Designing a minibinder against DNA polymerase III subunit chi

The target is DNA polymerase III subunit chi from Pseudomonadota.

Target sequence: MAAVRIDFYVLEANATDGRLRLACKIIDRAYRSGHSVYLWTRDDQESGLLDDLLWTFSQSSFIPHVRNNGNSDLTAPVRIGHHPPQSGSAEVVVSVADQPVEDYSNFVRIAEVVGFDEIEKQSGRSRFKFYRDQGLELETHRITL

Starting binder sequence: MTKKEYEELMRIFTKEFGEYATYILQAAKKYGASDEEIREIRRHLKKQWEISEKPLNKLRKKVR

Predicted complex (target, then binder):
Amino acid sequence: MAAVRIDFYVLEANATDGRLRLACKIIDRAYRSGHSVYLWTRDDQESGLLDDLLWTFSQSSFIPHVRNNGNSDLTAPVRIGHHPPQSGSAEVVVSVADQPVEDYSNFVRIAEVVGFDEIEKQSGRSRFKFYRDQGLELETHRITL
Amino acid sequence: MTKKEYEELMRIFTKEFGEYATYILQAAKKYGASDEEIREIRRHLKKQWEISEKPLNKLRKKVR
């Protein structure tokens, strides 16, 4: 029986807005594969930054998305919000938040983005440990933008 | 309409619009549009998205 797939994407070098740009690339790949995505951000300000960045980060793709402001029932392929992912909101979670997805069994895949600096690496290790302690299979991808 | 039917309508719209827009950007780049021209085309596609979504959002009020 297949369990949820947990992928960690770890930045190997500092880059301008690297954590956010990496998230956009992961979302683009998931969207192109036909998956619905919830992008979990740390706060409303970060949701706004990613909303804008998703419109412009790639010259060769257009990713329809909506900001989840608490009253959106729209069926967009990508939804952005700072509240913990809820059951039925998407097939895939892409997380730039600093806590693990506690209800991980509701999703097909969780992509955890880990930024370059030490605070990000500490958060990443904590989130990794959470999933490992649940007995989940984890994959780690080291990324240079 | 039902909630499921509305969700299917929006899934079709967002999928088809996304594919259409991506194709236009890729073709423009392939056939020599400059970075600035690509940015202008993207701004136009975003506006088209916003205009097209609006009447579909109104249909949500018919969901039972």

All structures and binding effects described here are computed predictions, and none has been measured.

The first mutant puts phenylalanine in place of Met10, lysine in place of Leu25 and isoleucine in place of Lys29 on the binder's first helix, and phenylalanine in place of Glu53 on its second. The starting design has no reliable docked position, so these residues have no assignable contacts. The mutant is predicted to bind more loosely than the start. It too lacks a definite position, leaving no contacts to explain the difference, and it is discarded.

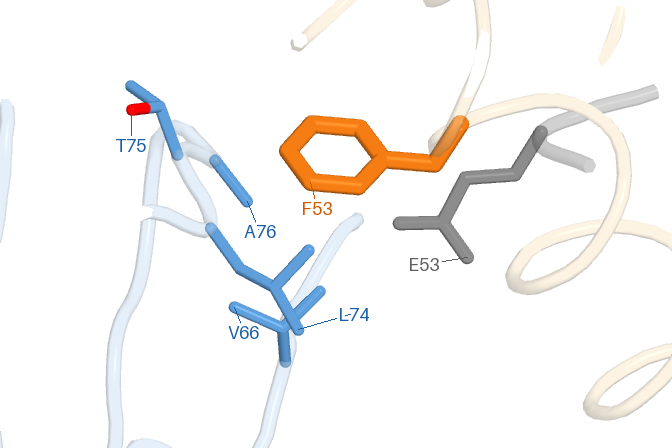
Phenylalanine in place of binder Glu53, with target Val66, Leu74, Thr75 and Ala76; in the close-ups, the old side chain is gray, the new one orange and the target's residues blue. Each close-up shows one of several predicted models, with close polar atoms joined by dashes; the text follows the consensus of the predictions, so the two can differ.

Next, glutamate in place of Arg11 reverses a charge on the first helix of the still unplaced binder. No effect on affinity is expected. The binding mode remains uncertain, and the starting design stays.

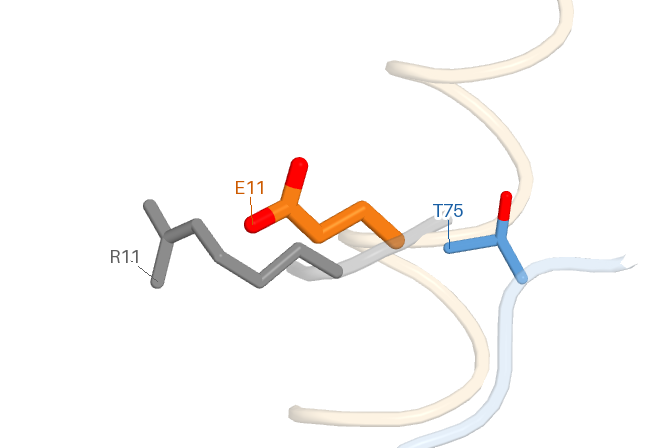
Glutamate in place of binder Arg11, with target Thr75.

Glutamine in place of Arg42, also without assignable contacts, removes a positive charge from the second helix. This mutation is predicted to be strongly affinity-enhancing. The binder now takes a definite position, with Gln42 lying against target Thr56 and hydrogen bonding to the backbone of target Thr56 and Ser58. A shorter, neutral side chain that can both donate and accept hydrogen bonds probably suits this spot where a target helix gives way to a loop. The mutant becomes the best design so far.

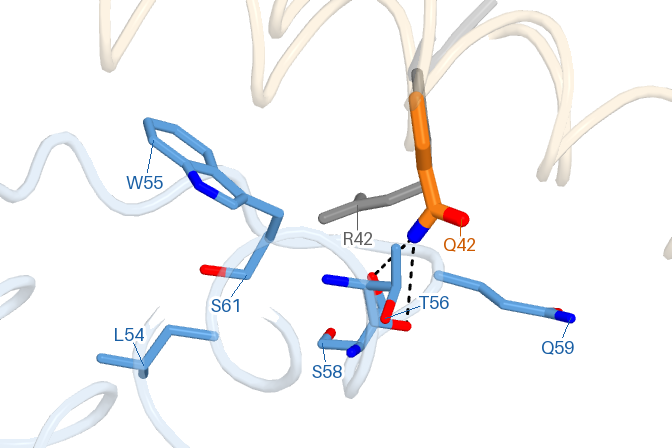
Glutamine in place of binder Arg42, with target Leu54, Trp55, Thr56, Ser58, Gln59 and Ser61.

On the first helix, tyrosine in place of Thr14 is paired with glycine in place of Ala21. The threonine rests on target Pro77, and the alanine on target Phe62. In binding the target, this mutant is expected to be superior to the best design so far. Tyr14 spreads across target Asp73, Thr75, Ala76 and Pro77 and hydrogen bonds to the aspartate, while Gly21 only grazes target Phe62. Binder Glu7 also reaches target Thr75. The ring's wider coverage of the loop is a plausible cause, though the mutations are not tested apart. Both are kept.

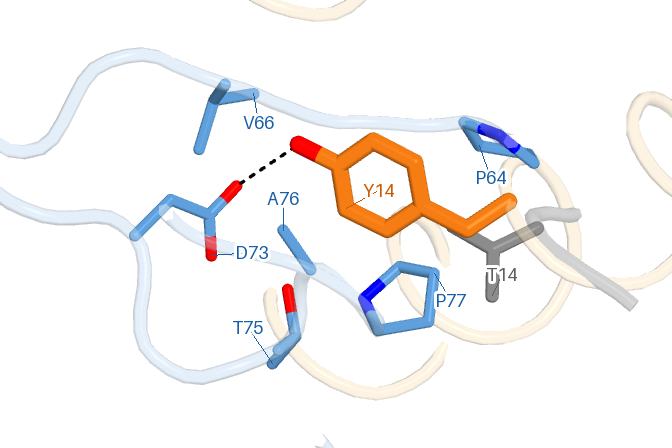
Tyrosine in place of binder Thr14, with target Pro64, Val66, Asp73, Thr75, Ala76 and Pro77.

Histidine in place of Leu25 alters a first-helix residue that nestles against target Ser60, Ser61 and Phe62. The variant performs far worse in the prediction than the best design so far. The binder no longer docks convincingly, which suggests that a flat, polar ring cannot replace leucine's hydrophobic fit against this loop. Leucine stays.

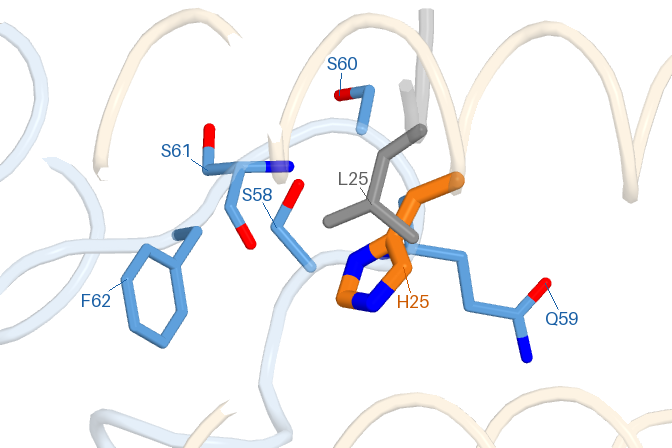
Histidine in place of binder Leu25, with target Ser58, Gln59, Ser60, Ser61 and Phe62.

Another mutant has alanine in place of both Gly18 and Leu25. The glycine, also on the first helix, lightly brushes target Tyr31, Phe62 and Pro64, while the leucine covers target Ser60 through Phe62. Predicted binding is far looser than in the best design so far. Again no dependable complex emerges. Alanine may leave a gap at position 25, crowd the target at position 18, or both. Neither mutation is kept.

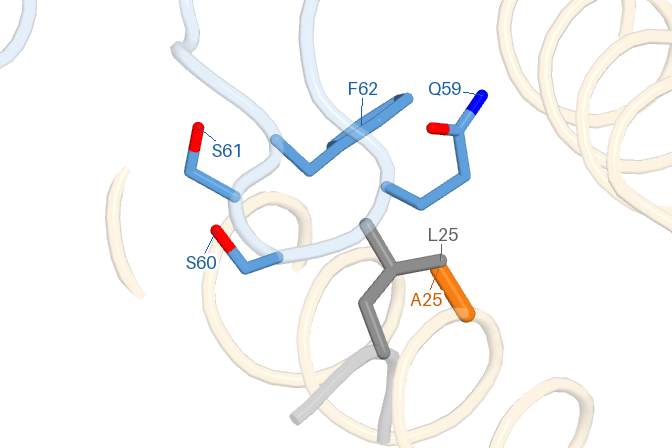
Alanine in place of binder Leu25, with target Gln59, Ser60, Ser61 and Phe62.

Phenylalanine in place of Tyr6, isoleucine in place of Tyr14, serine in place of Thr22 and proline in place of Asp35 come together. On the first helix, Tyr6 has no lasting contact, Tyr14 covers the loop around target Asp73, and Thr22 touches target Ser61 and hydrogen bonds to the backbone of target Phe62. On the second, Asp35 hydrogen bonds to target Gln59. The expected effect on affinity is detrimental.

Ile14 touches only target Thr75 and Pro77, Ser22 keeps the backbone bond but leaves target Ser61, and Pro35 merely skims target Gln59. Binder Lys29 also loses its bond to target Gln59, and binder Gln42 its bond to target Thr56. The lost polar contacts may outweigh some new packing elsewhere, and the set is dropped.

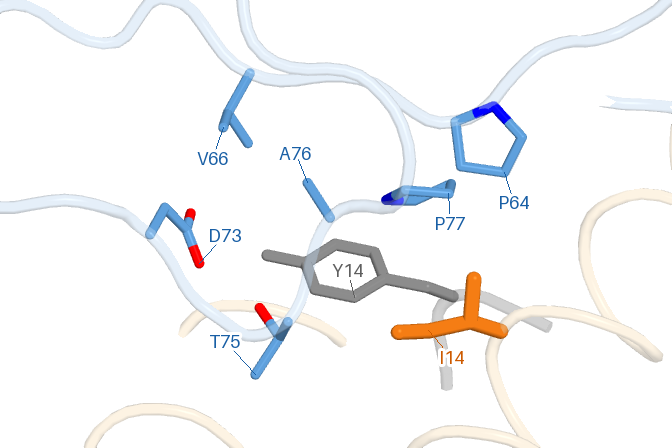
Isoleucine in place of binder Tyr14, with target Pro64, Val66, Asp73, Thr75, Ala76 and Pro77.

The next mutant carries threonine in place of Leu25 and, on the second helix, leucine in place of Ile38, tyrosine in place of Leu45 and glutamine in place of Lys46. The original residues contact target Ser60 through Phe62, Gln59, Phe62 and Trp55, respectively. The combination is predicted to be strongly affinity-reducing. The binder loses its defined position, so the mutations cannot be judged separately, although the result agrees with a need for leucine at position 25. None is retained.

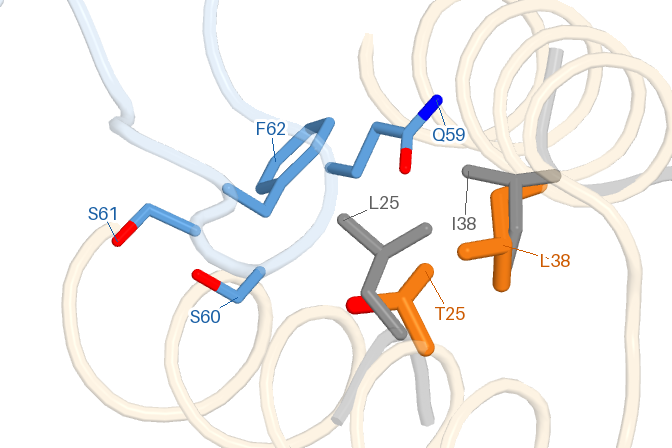
Threonine and leucine in place of binder Leu25 and Ile38, with target Gln59, Ser60, Ser61 and Phe62, the mutant being overlaid on the earlier design's pose.

Glutamate in place of Ala27 accompanies phenylalanine in place of Trp49. Ala27, on the first helix, makes no consistent contact, whereas Trp49, on the second, lies against target Trp55, Phe62 and Pro64. As a binder, this mutant is predicted to be superior to the best design so far. Phe49 keeps the same partners and Glu27 gains none, so the contacts do not explain the gain, though the smaller ring may fit this hydrophobic patch more comfortably. Both mutations are carried forward.

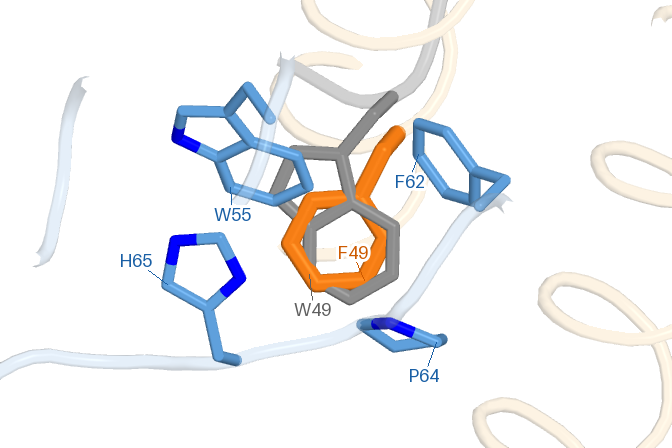
Phenylalanine in place of binder Trp49, with target Trp55, Phe62, Pro64 and His65.

Methionine in place of Gly21 and arginine in place of Gln26 lengthen two first-helix residues. Gly21 sits at the edge of target Phe62, and Gln26 rests on target Ser60 and hydrogen bonds to its backbone. The variant's predicted performance is far below that of the best design so far. Met21 presses against target Phe62, and Arg26 preserves the glutamine's contacts but brings its positive charge close to target Arg32. Crowding, repulsion or both could be responsible, and the pair is rejected.

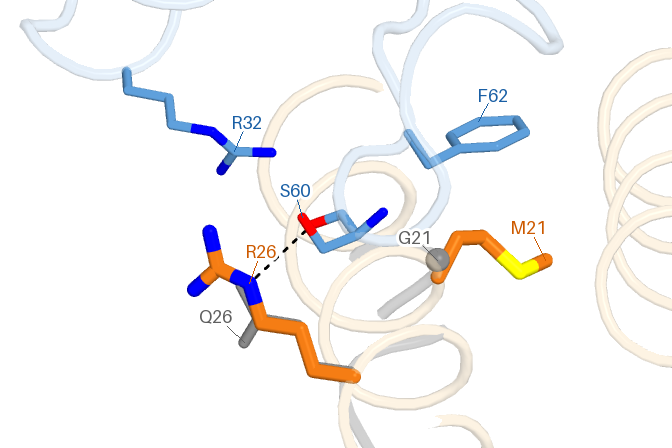
Arginine and methionine in place of binder Gln26 and Gly21, with target Arg32, Ser60 and Phe62.

Lysine in place of Glu50 reverses the charge of a second-helix residue with no regular partner on the target. This mutant is predicted to bind much more loosely than the best design so far. The binder docks differently, with Lys50 hydrogen bonding to the backbone of target Gln59. The contacts do not reveal why it moves, but a charge outside the interface can evidently influence the modelled binding mode. Glutamate stays.

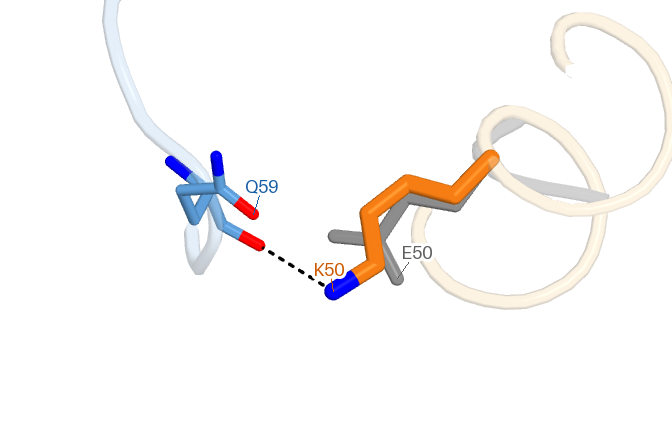
Lysine in place of binder Glu50, with target Gln59, the old binder being overlaid on the new pose.

Phenylalanine in place of Tyr14 is combined with tryptophan in place of Gln26. In the current model, Tyr14 lies on target Thr75, Ala76 and Pro77, and Gln26 touches target Ser60 and bonds to its backbone. The expected effect on affinity is severely detrimental. Phe14 keeps its packing and adds target Val66, while Trp26 touches target Ser60 without the hydrogen bond. That lost bond, the indole's bulk or the missing tyrosine hydroxyl may each contribute. Both mutations are discarded.

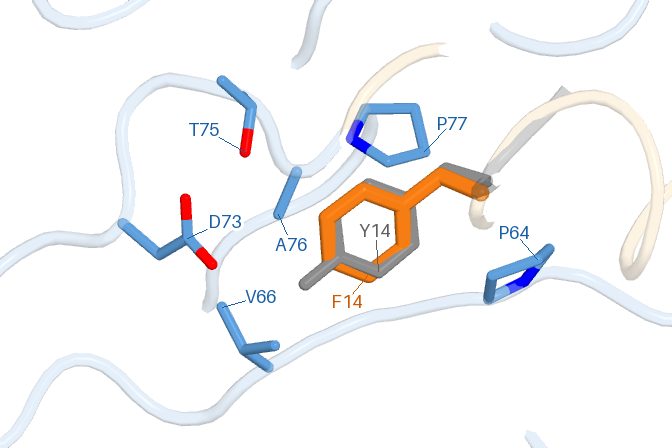
Phenylalanine in place of binder Tyr14, with target Pro64, Val66, Asp73, Thr75, Ala76 and Pro77.

Aspartate in place of Thr22 is joined on the second helix by tyrosine in place of Phe49, leucine in place of Glu53 and tyrosine in place of Asn57. Thr22 contacts target Ser61 and the backbone of target Phe62, and Phe49 occupies the hydrophobic patch. Glu53 just reaches target Val66, and Asn57 has no steady partner. The set is predicted to be affinity-enhancing.

Asp22 keeps the backbone hydrogen bond and forms a salt bridge with target Arg32. Tyr49 keeps the ring's packing and bonds to the backbone of target His65. Tyr57 lies against target Asp73 and hydrogen bonds to it, while Leu53 remains marginal. Elsewhere, binder Arg11 meets target Thr75 and binder Tyr14 regains target Asp73, although binder Gln42 loses its bond to target Thr56. The added polar pairings plausibly account for the gain, and all four mutations are kept.

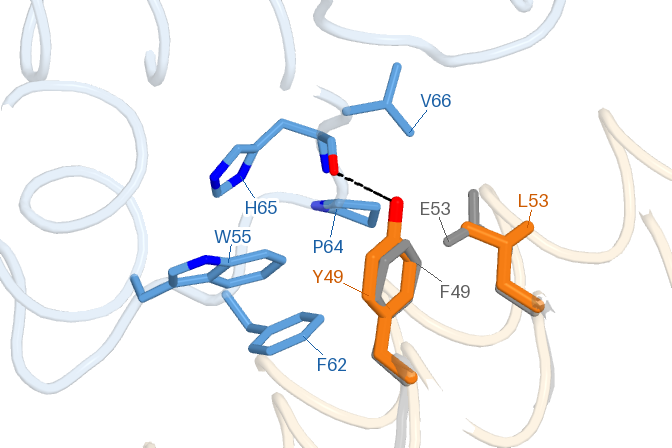
Tyrosine and leucine in place of binder Phe49 and Glu53, with target Trp55, Phe62, Pro64, His65 and Val66.

Threonine in place of Ile12, a first-helix residue without a stable contact, comes with phenylalanine in place of Tyr49, whose hydroxyl reaches the backbone of target His65. In binding the target, this mutant is expected to be on par with the best design so far. Thr12 finds no partner, and Phe49 gives up the hydrogen bond while still packing against target Trp55, Phe62 and Pro64. The ring therefore seems to matter more than its hydroxyl. The design is left unchanged.

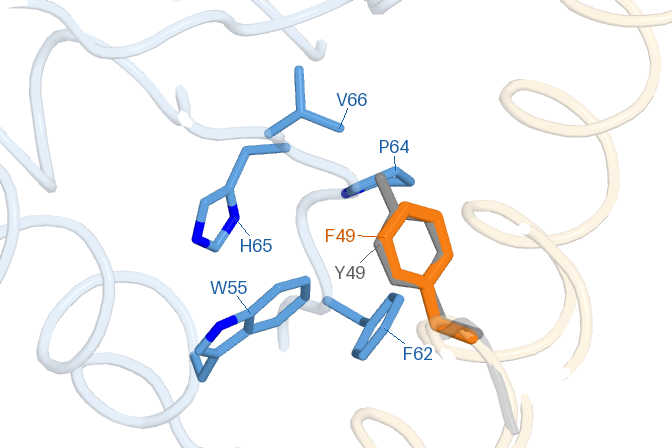
Phenylalanine in place of binder Tyr49, with target Trp55, Phe62, Pro64, His65 and Val66.

Phenylalanine in place of Leu45 and leucine in place of Tyr49 move an aromatic ring one turn along the second helix. Both original residues touch target Phe62, and the tyrosine also meets target Trp55, Pro64 and His65. The variant performs far worse in the prediction than the best design so far. Phe45 still touches target Phe62, but Leu49 loses both that residue and the bond to target His65. Leucine may cover the patch too poorly, or Phe45 may be too bulky. Neither is adopted.

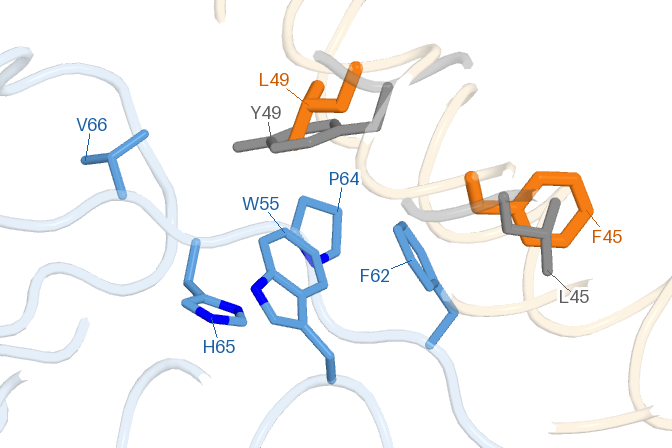
Leucine and phenylalanine in place of binder Tyr49 and Leu45, with target Trp55, Phe62, Pro64, His65 and Val66.

Asparagine in place of Gln42 is tried with isoleucine in place of Tyr49. Gln42 rests on target Thr56 and bonds to the backbone of target Ser58, while Tyr49 spans the hydrophobic patch. The computed binding is much looser than in the best design so far. Asn42 still touches target Thr56 but loses the hydrogen bond, and Ile49 loses target Trp55 and His65. Both replacements appear too short to reach all the former partners, and both are dropped.

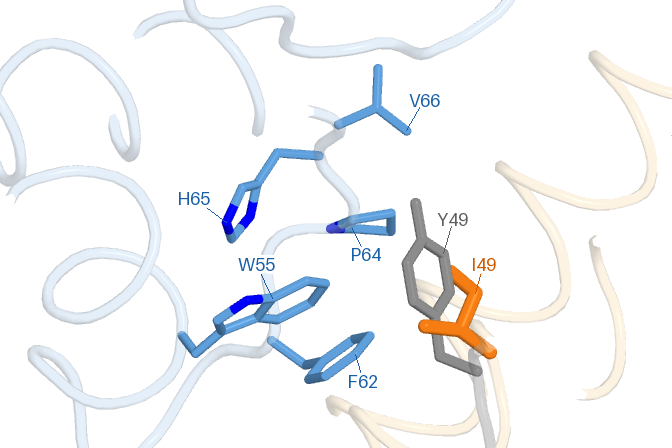
Isoleucine in place of binder Tyr49, with target Trp55, Phe62, Pro64, His65 and Val66.

Phenylalanine in place of Asp22 changes the residue that pairs with target Arg32 and bonds to the backbone of target Phe62. The expected effect on affinity is detrimental. The ring lies against target Arg32 but makes neither polar interaction, and binder Leu25 comes away from target Ser60, Ser61 and Phe62. A small polar residue here probably helps seat the first helix on the loop. Aspartate stays.

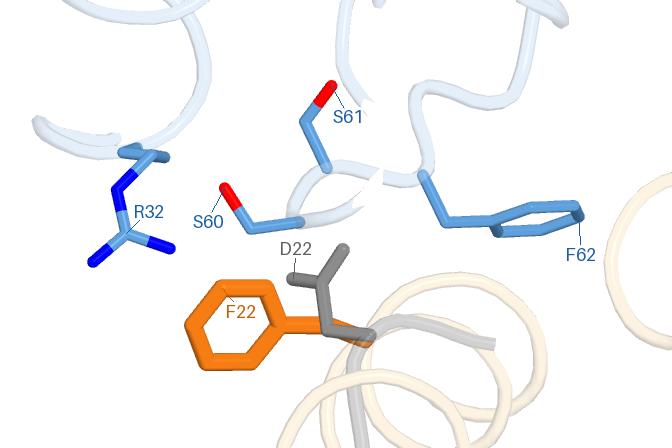
Phenylalanine in place of binder Asp22, with target Arg32, Ser60, Ser61 and Phe62.

Tryptophan in place of Gly21 puts a large ring where the binder only grazes target Phe62. The mutation is predicted to be strongly affinity-reducing. No reliable docked position remains. Together with the methionine mutant, this suggests that the helix passes too close to the target to admit a large side chain. Glycine stays.

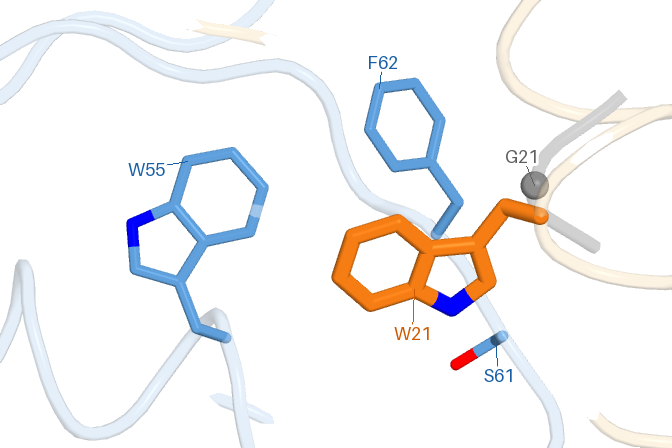
Tryptophan in place of binder Gly21, with target Trp55, Ser61 and Phe62.

The best design overall is thus the mutant that introduces Asp22 and Tyr57. It differs from the start at Tyr14, Gly21, Asp22, Glu27, Gln42, Tyr49, Leu53 and Tyr57, has a confidently modelled interface, and is predicted to bind far better.

Final binder sequence: MTKKEYEELMRIFYKEFGEYGDYILQEAKKYGASDEEIREIQRHLKKQYEISLKPLYKLRKKVR

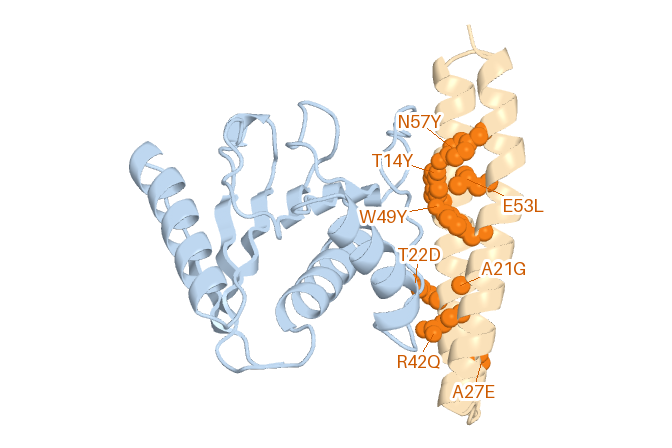
The whole final complex, with the target in pale blue, the binder in pale orange and the side chains that differ from the start as orange spheres.

The predictions favor a binder that surrounds target Phe62 with hydrophobic side chains, here Phe17, Leu25, Leu45 and Tyr49. Binder position 25 appears to need leucine, and position 49 an aromatic ring, with phenylalanine and tyrosine about equal. Around this core, they favor polar residues of suitable reach: binder Gln42 and Gln26 for the backbone of target Ser58 and Ser60, and binder Asp22 for target Arg32 and the backbone of target Phe62. Binder Lys29, Asp35 and Ile38 engage target Gln59, while binder Tyr14 and Tyr57 offer rings and hydroxyls to the loop around target Asp73.

The predictions disfavor bulk at binder positions 21 and 22, arginine at 42 and lysine at 50. With less certainty, since these changes come only in combinations, they also disfavor aliphatic residues at binder positions 14 and 49, and tryptophan or arginine at 26, where a positive charge faces target Arg32.